# Tuning a minibinder against ribosomal protein bS6

The starting design is an 85-residue minibinder that pairs its first strand with a strand of its target, small ribosomal subunit protein bS6 from the Bacteroidota/Chlorobiota group. Its first helix and the following loop cover the target's sheet, while its second helix leans against a target helix.

Target sequence: MSKKEHKYYETTFIVDSIYEDERVDTIVNKYSNFFKKNEGEVLKTEKWGRRKLAYPIKKKATGSYVSIEFTADPSVISKLERAYHLDDDILRFLTVSFDKKTLEERNAYLVKKEQIMKEREAAAQLLQQQQSAEADKVAEATTTEKQD

Starting design: GEPDFEFKIQDPELMLLVGLRNFKFLIEEKEGLSEEEIEKIIKELAKLILEKGKEQEGKPVIKIRLSREEMEELIKKAKERVKNQ

All structures and outcomes here are computed, not measured. Each step mutates the incumbent, the best binder design so far.

## Step 1: D4E/F7Y/F25I

Binder D4 lies near the like-charged target D99, F7 rests on target L94 and V96, and F25 on target T102, E105, R106 and Y109. Is predicted binding preserved, improved or reduced following D4E/F7Y/F25I?

Result: Greatly reduced, so the incumbent stays. No reliable pose emerges. Losing the ring against the target's helix may contribute, but the mutations cannot be separated.

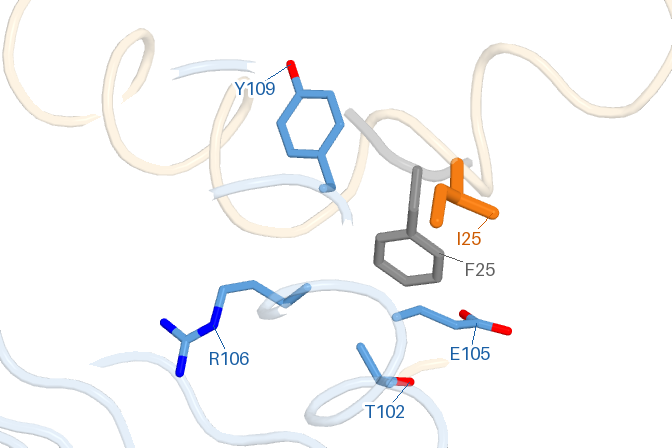
F25I beside target T102, E105, R106 and Y109, with the old side chain gray, the new one orange and target residues blue. Throughout, dashed lines are the polar contacts of just the one model drawn; some don't hold up in repeat predictions, and the text doesn't count them.

## Step 2: F23Y

Binder loop residue F23 sits on target V96 and F98. Estimate whether F23Y improves, impairs or maintains binding.

Result: Likely impairs. Y23 keeps both partners, while binder R21 approaches the like-charged target R51. That repulsion, or a hydroxyl on a greasy patch, may explain the loss.

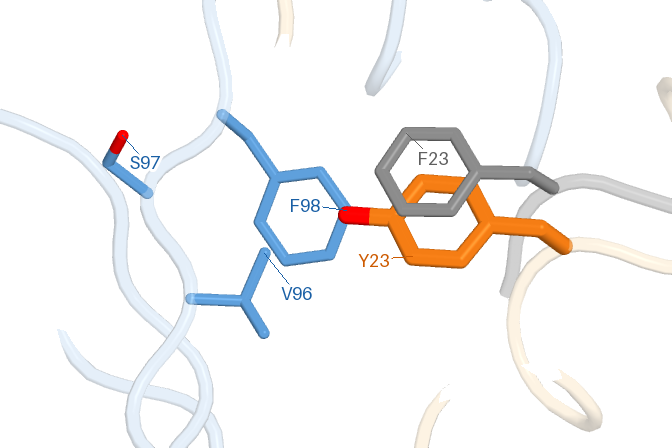
F23Y beside target V96, S97 and F98.

## Step 3: D4S/F5I/E28I

Binder D4 neighbors target D99, and F5 touches target T102. Binder E28 hydrogen-bonds to target Y109 and forms a salt bridge with target K113. Would you expect D4S/F5I/E28I to improve or spoil binding?

Result: It is predicted to spoil it. The binder's placement becomes uncertain. Perhaps losing E28's polar links or F5's ring outweighs any relief of charge repulsion.

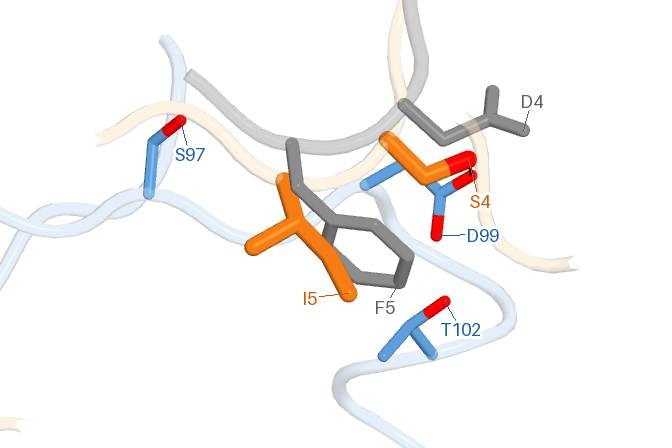
D4S/F5I beside target S97, D99 and T102.

## Step 4: E6L/I9L/L14Q

On the binder's first strand, E6 pairs backbones with target S97 and I9 touches target L94. In its first helix, L14 meets target I57. Is predicted binding preserved, improved or reduced following E6L/I9L/L14Q?

Result: Roughly preserved, and the incumbent stays. L6 loses the pairing, L9 keeps its partner, and Q14 lies against target L53, A54 and Y55 while hydrogen-bonding to target Y65. Gains and losses may cancel.

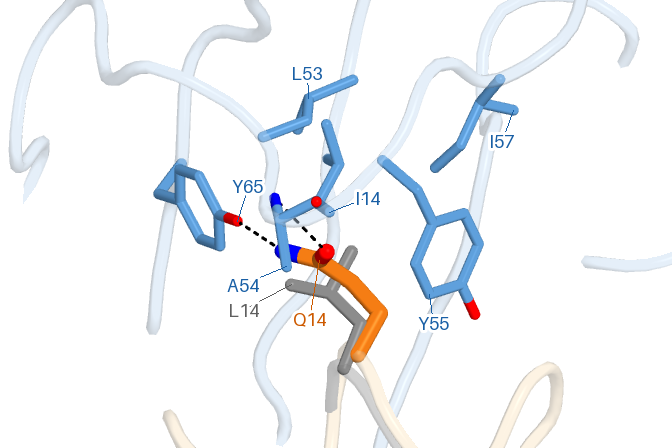
L14Q beside target L53, A54, Y55, I57 and Y65.

## Step 5: K63R

K63, on the binder's second strand, has no lasting target contact. Estimate whether K63R improves, impairs or maintains binding.

Result: Likely maintains, and it is not adopted. R63 keeps the charge and also finds no steady partner, which may explain the tie. Binder R21 gains a salt bridge to target E46 without evident benefit.

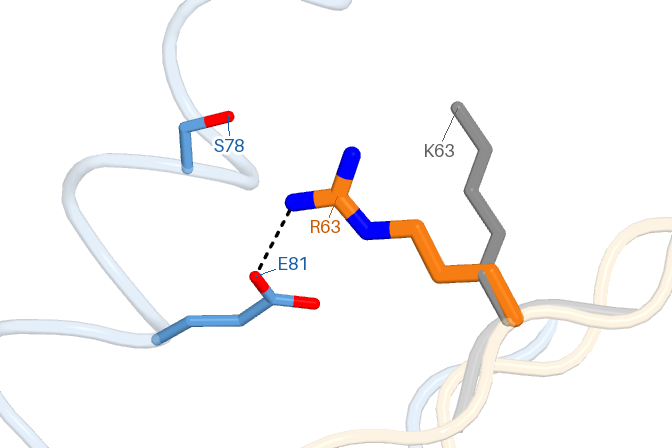
K63R with target S78 and E81.

## Step 6: F7Y/D11E/M15S

Binder F7 touches target L94 and V96, and D11 forms a salt bridge with target R92. Binder M15 nestles among target T12, I14, R92, F93 and L94. Would you expect F7Y/D11E/M15S to improve or spoil binding?

Result: It is predicted to spoil it. There is no dependable pose to inspect. A small polar serine could leave methionine's space unfilled, though either companion mutation may also hurt.

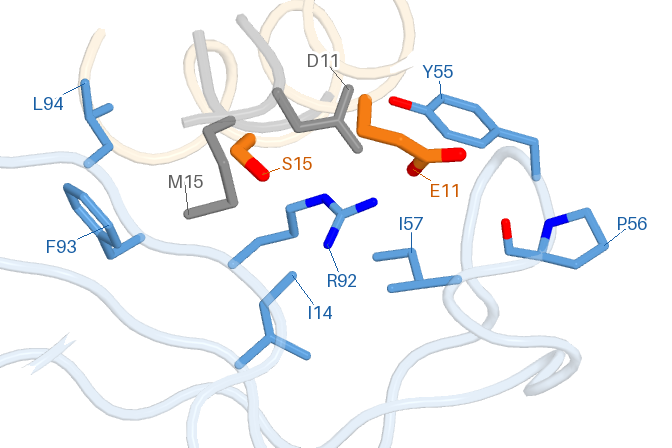
M15S/D11E laid onto the earlier design's pose, near target I14, Y55, R92, F93 and L94.

## Step 7: F23N

Binder F23 covers the hydrophobic target pair V96 and F98. Is predicted binding preserved, improved or reduced following F23N?

Result: Reduced. The binder cannot be placed with confidence. Together with F23Y, this suggests that the patch favors a nonpolar partner.

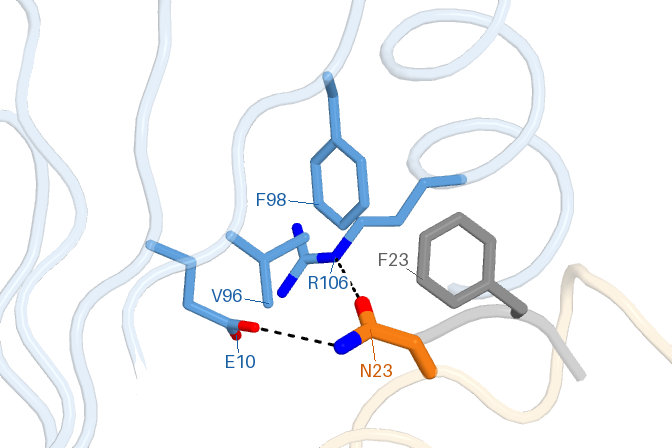
F23N beside target E10, V96, F98 and R106.

## Step 8: E6K/N22A/E28T

Binder E6 pairs with target S97, and E28 engages target Y109 and K113. Binder loop residue N22 hydrogen-bonds to target E10 and R106 and touches target F98. Estimate whether E6K/N22A/E28T improves, impairs or maintains binding.

Result: Likely impairs, severely. No trustworthy pose remains. Alanine cannot make N22's side-chain hydrogen bonds, nor threonine E28's salt bridge, so several losses may add up.

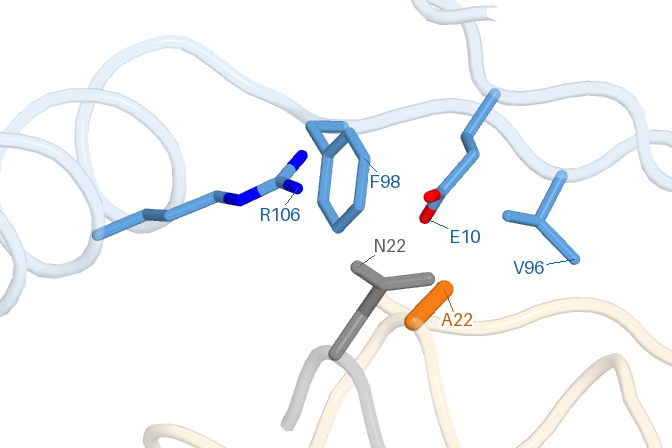
N22A beside target E10, V96, F98 and R106.

## Step 9: K8R/Q10S/N22I

Binder K8 touches target I77 and forms a salt bridge with target E81. The backbones of K8 and Q10 pair with target T95 and F93, respectively, while N22 hydrogen-bonds to target E10 and R106. Would you expect K8R/Q10S/N22I to improve or spoil binding?

Result: It is predicted to improve it greatly, and this design becomes the incumbent. R8 keeps the salt bridge and pairing, S10 adds a hydrogen bond to the backbone of target F93, and I22 settles on target V96 and F98. Firmer strand pairing and better hydrophobic cover are plausible causes, but no single mutation can be credited.

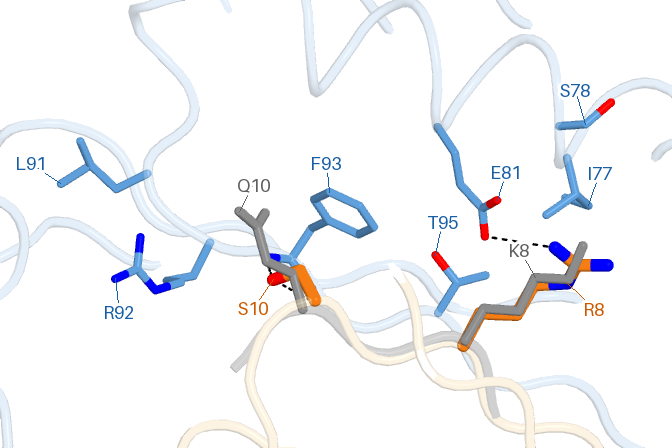
K8R/Q10S beside target I77, E81, F93 and T95.

## Step 10: F25H

Binder F25 lies along the target's helix at T102, E105, R106 and Y109. Is predicted binding preserved, improved or reduced following F25H?

Result: Roughly preserved, and the incumbent keeps F25. H25 retains those partners except target T102. A smaller, more polar ring apparently suffices on this partly charged surface.

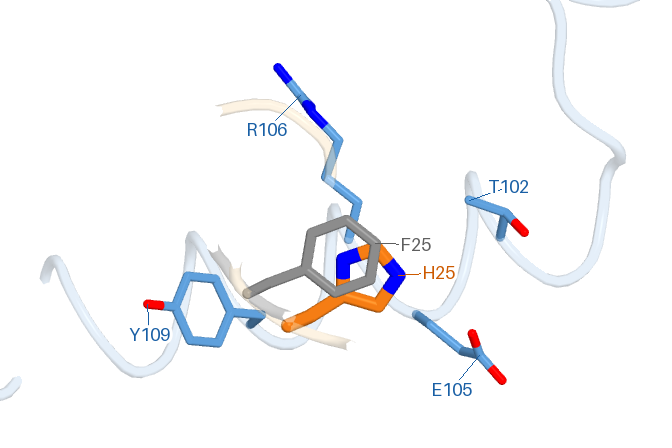
F25H beside target T102, E105, R106 and Y109.

## Step 11: R8N/D11M/R68Q

Binder R8, D11 and R68 (in the fourth helix) form salt bridges with target E81, R92 and E105, respectively. Estimate whether R8N/D11M/R68Q improves, impairs or maintains binding.

Result: Likely impairs, by a wide margin. N8 keeps only its backbone pairing with target T95, M11 rests on target R92, and Q68 just grazes target T102. The vanished salt bridges probably matter, though their individual shares are unknown.

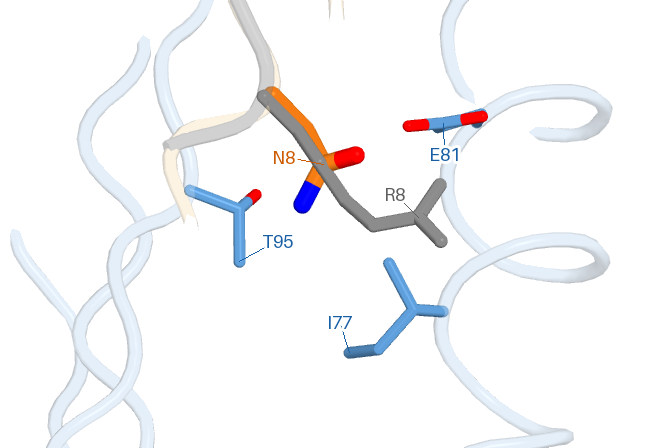
R8N beside target I77, E81 and T95.

## Step 12: F7R

F7, midway along the binder's first strand, leans on target V96. Would you expect F7R to improve or spoil binding?

Result: It is predicted to spoil it. The binder shifts: R7 pairs backbones with target T62, D4 loses its pairing with target D99, and R8 nears the like-charged target R92. The original hydrophobic site probably accommodates a charge poorly.

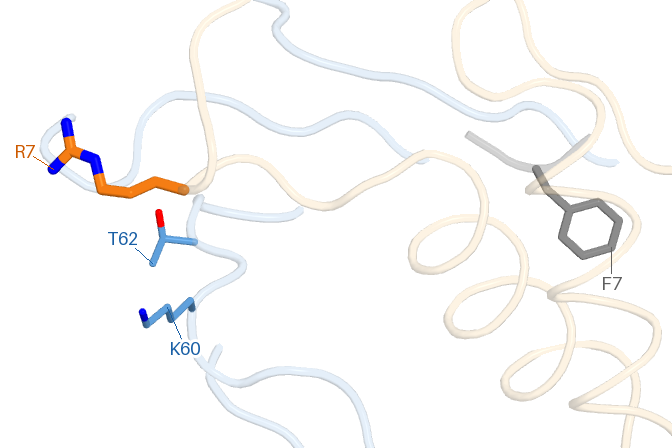
F7R near target K60 and T62, with the old binder laid onto the new pose.

## Step 13: V18N

V18, in the binder's first helix, contacts target T12, W48 and Y65. Is predicted binding preserved, improved or reduced following V18N?

Result: Improved, and V18N joins the incumbent. N18 merely brushes target Y65, so its own contacts do not explain the gain. Binder L17 now reaches target L53 and I22 reaches target R106, hinting at a favorable resettling nearby.

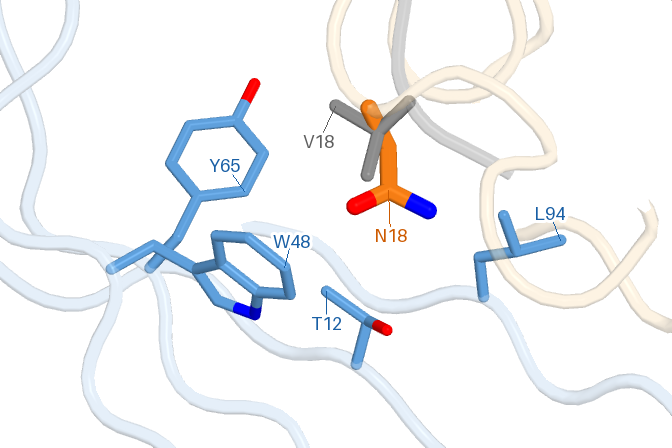
V18N beside target T12, W48, Y65 and L94.

## Step 14: F23L/E36K/V61I

Binder F23 covers target V96 and F98, while loop residue V61 touches target E81 and F93. E36, in the binder's third helix, has no regular target partner. Estimate whether F23L/E36K/V61I improves, impairs or maintains binding.

Result: Likely impairs. I61 keeps valine's partners, but neither L23 nor K36 holds a target contact, and binder I22 loses target E10, F98 and R106. Loosening of this loop may outweigh new salt bridges from binder R21 to target E10 and E46.

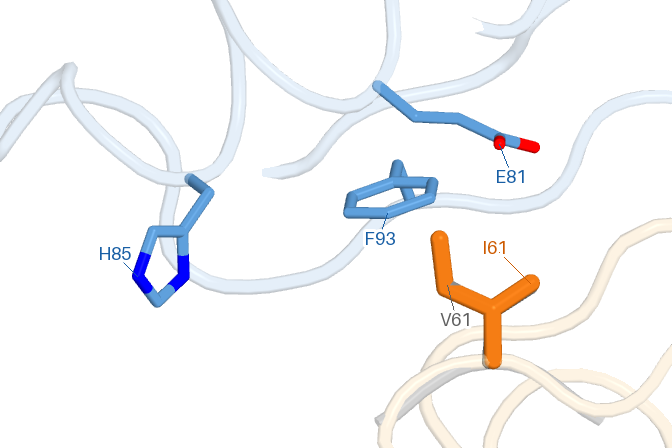
V61I beside target E81, H85 and F93.

## Step 15: F23L/V61I/K63R

Binder F23 meets target V96 and F98, V61 meets target E81 and F93, and K63 lacks a stable target contact. Would you expect F23L/V61I/K63R to improve or spoil binding?

Result: It is predicted to spoil it. I61 adds target H85 and R63 forms a salt bridge with target E81, but L23 touches only target F98. The missing ring is a plausible cause, although F23L is never tested apart from V61I.

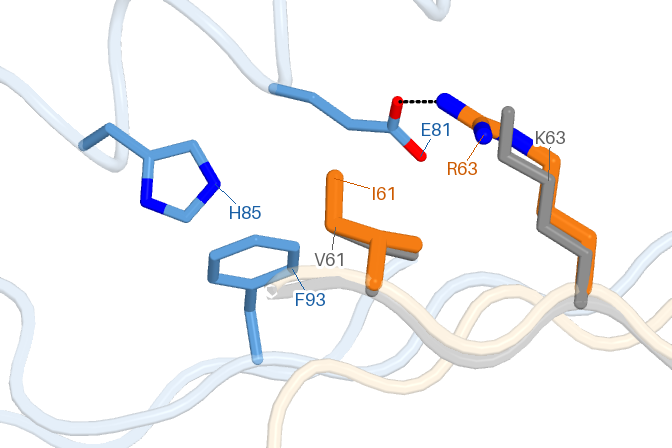
V61I/K63R beside target E81, H85 and F93.

## Step 16: F23W/K24Y/F25K

Binder F23 sits on target V96 and F98, K24 skims target Y109, and F25 spans target T102, E105, R106 and Y109. Is predicted binding preserved, improved or reduced following F23W/K24Y/F25K?

Result: Greatly reduced. W23 keeps only target V96, Y24 has no lasting partner, and K25 keeps only target Y109. Thinner packing against both sheet and helix is the likely reason.

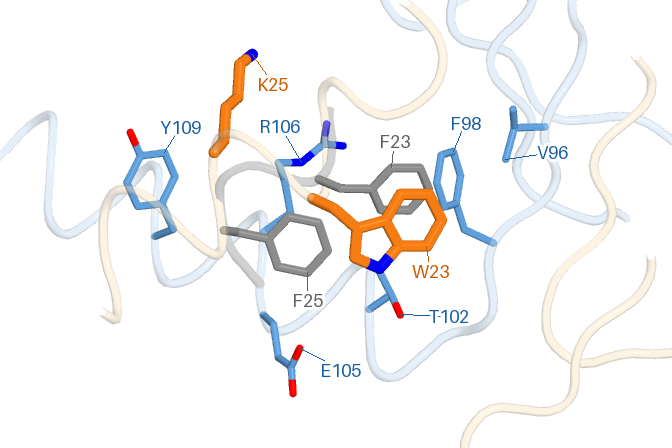
F23W/F25K beside target V96, F98, T102, E105, R106 and Y109.

## The final design

The best design is the incumbent from step 13, carrying K8R/Q10S/V18N/I22 in place of the starting residues, the last through N22I. It is predicted to bind far better than the start, with a confidently modelled interface.

Final sequence: GEPDFEFRISDPELMLLNGLRIFKFLIEEKEGLSEEEIEKIIKELAKLILEKGKEQEGKPVIKIRLSREEMEELIKKAKERVKNQ

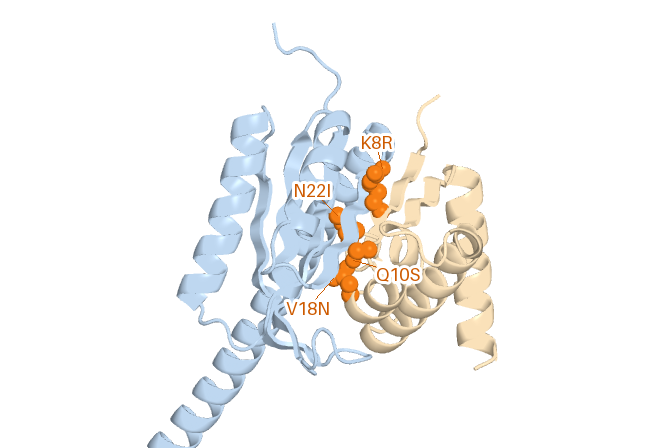
The whole final complex, with the target pale blue, the binder pale orange and side chains that differ from the start as orange spheres.

## What this target wants

The predictions favor a binder whose positions 4, 6, 8 and 10 pair backbones with target D99, S97, T95 and F93, with nonpolar side chains over target L94, V96 and F98. Phenylalanine suits binder positions 7 and 23: every design replacing either fares worse, and single mutations argue against arginine at 7 and polar groups at 23.

Binder R8, S10 and I22 are favored as a set, and asparagine beats valine at 18. At 25, either phenylalanine or histidine serves against the target's helix. The predictions also favor keeping the charges of binder R8, D11 and R68 opposite target E81, R92 and E105. They argue against removing these together, or giving up the hydrophobic packing at binder positions 22 and 23 for extra salt bridges elsewhere.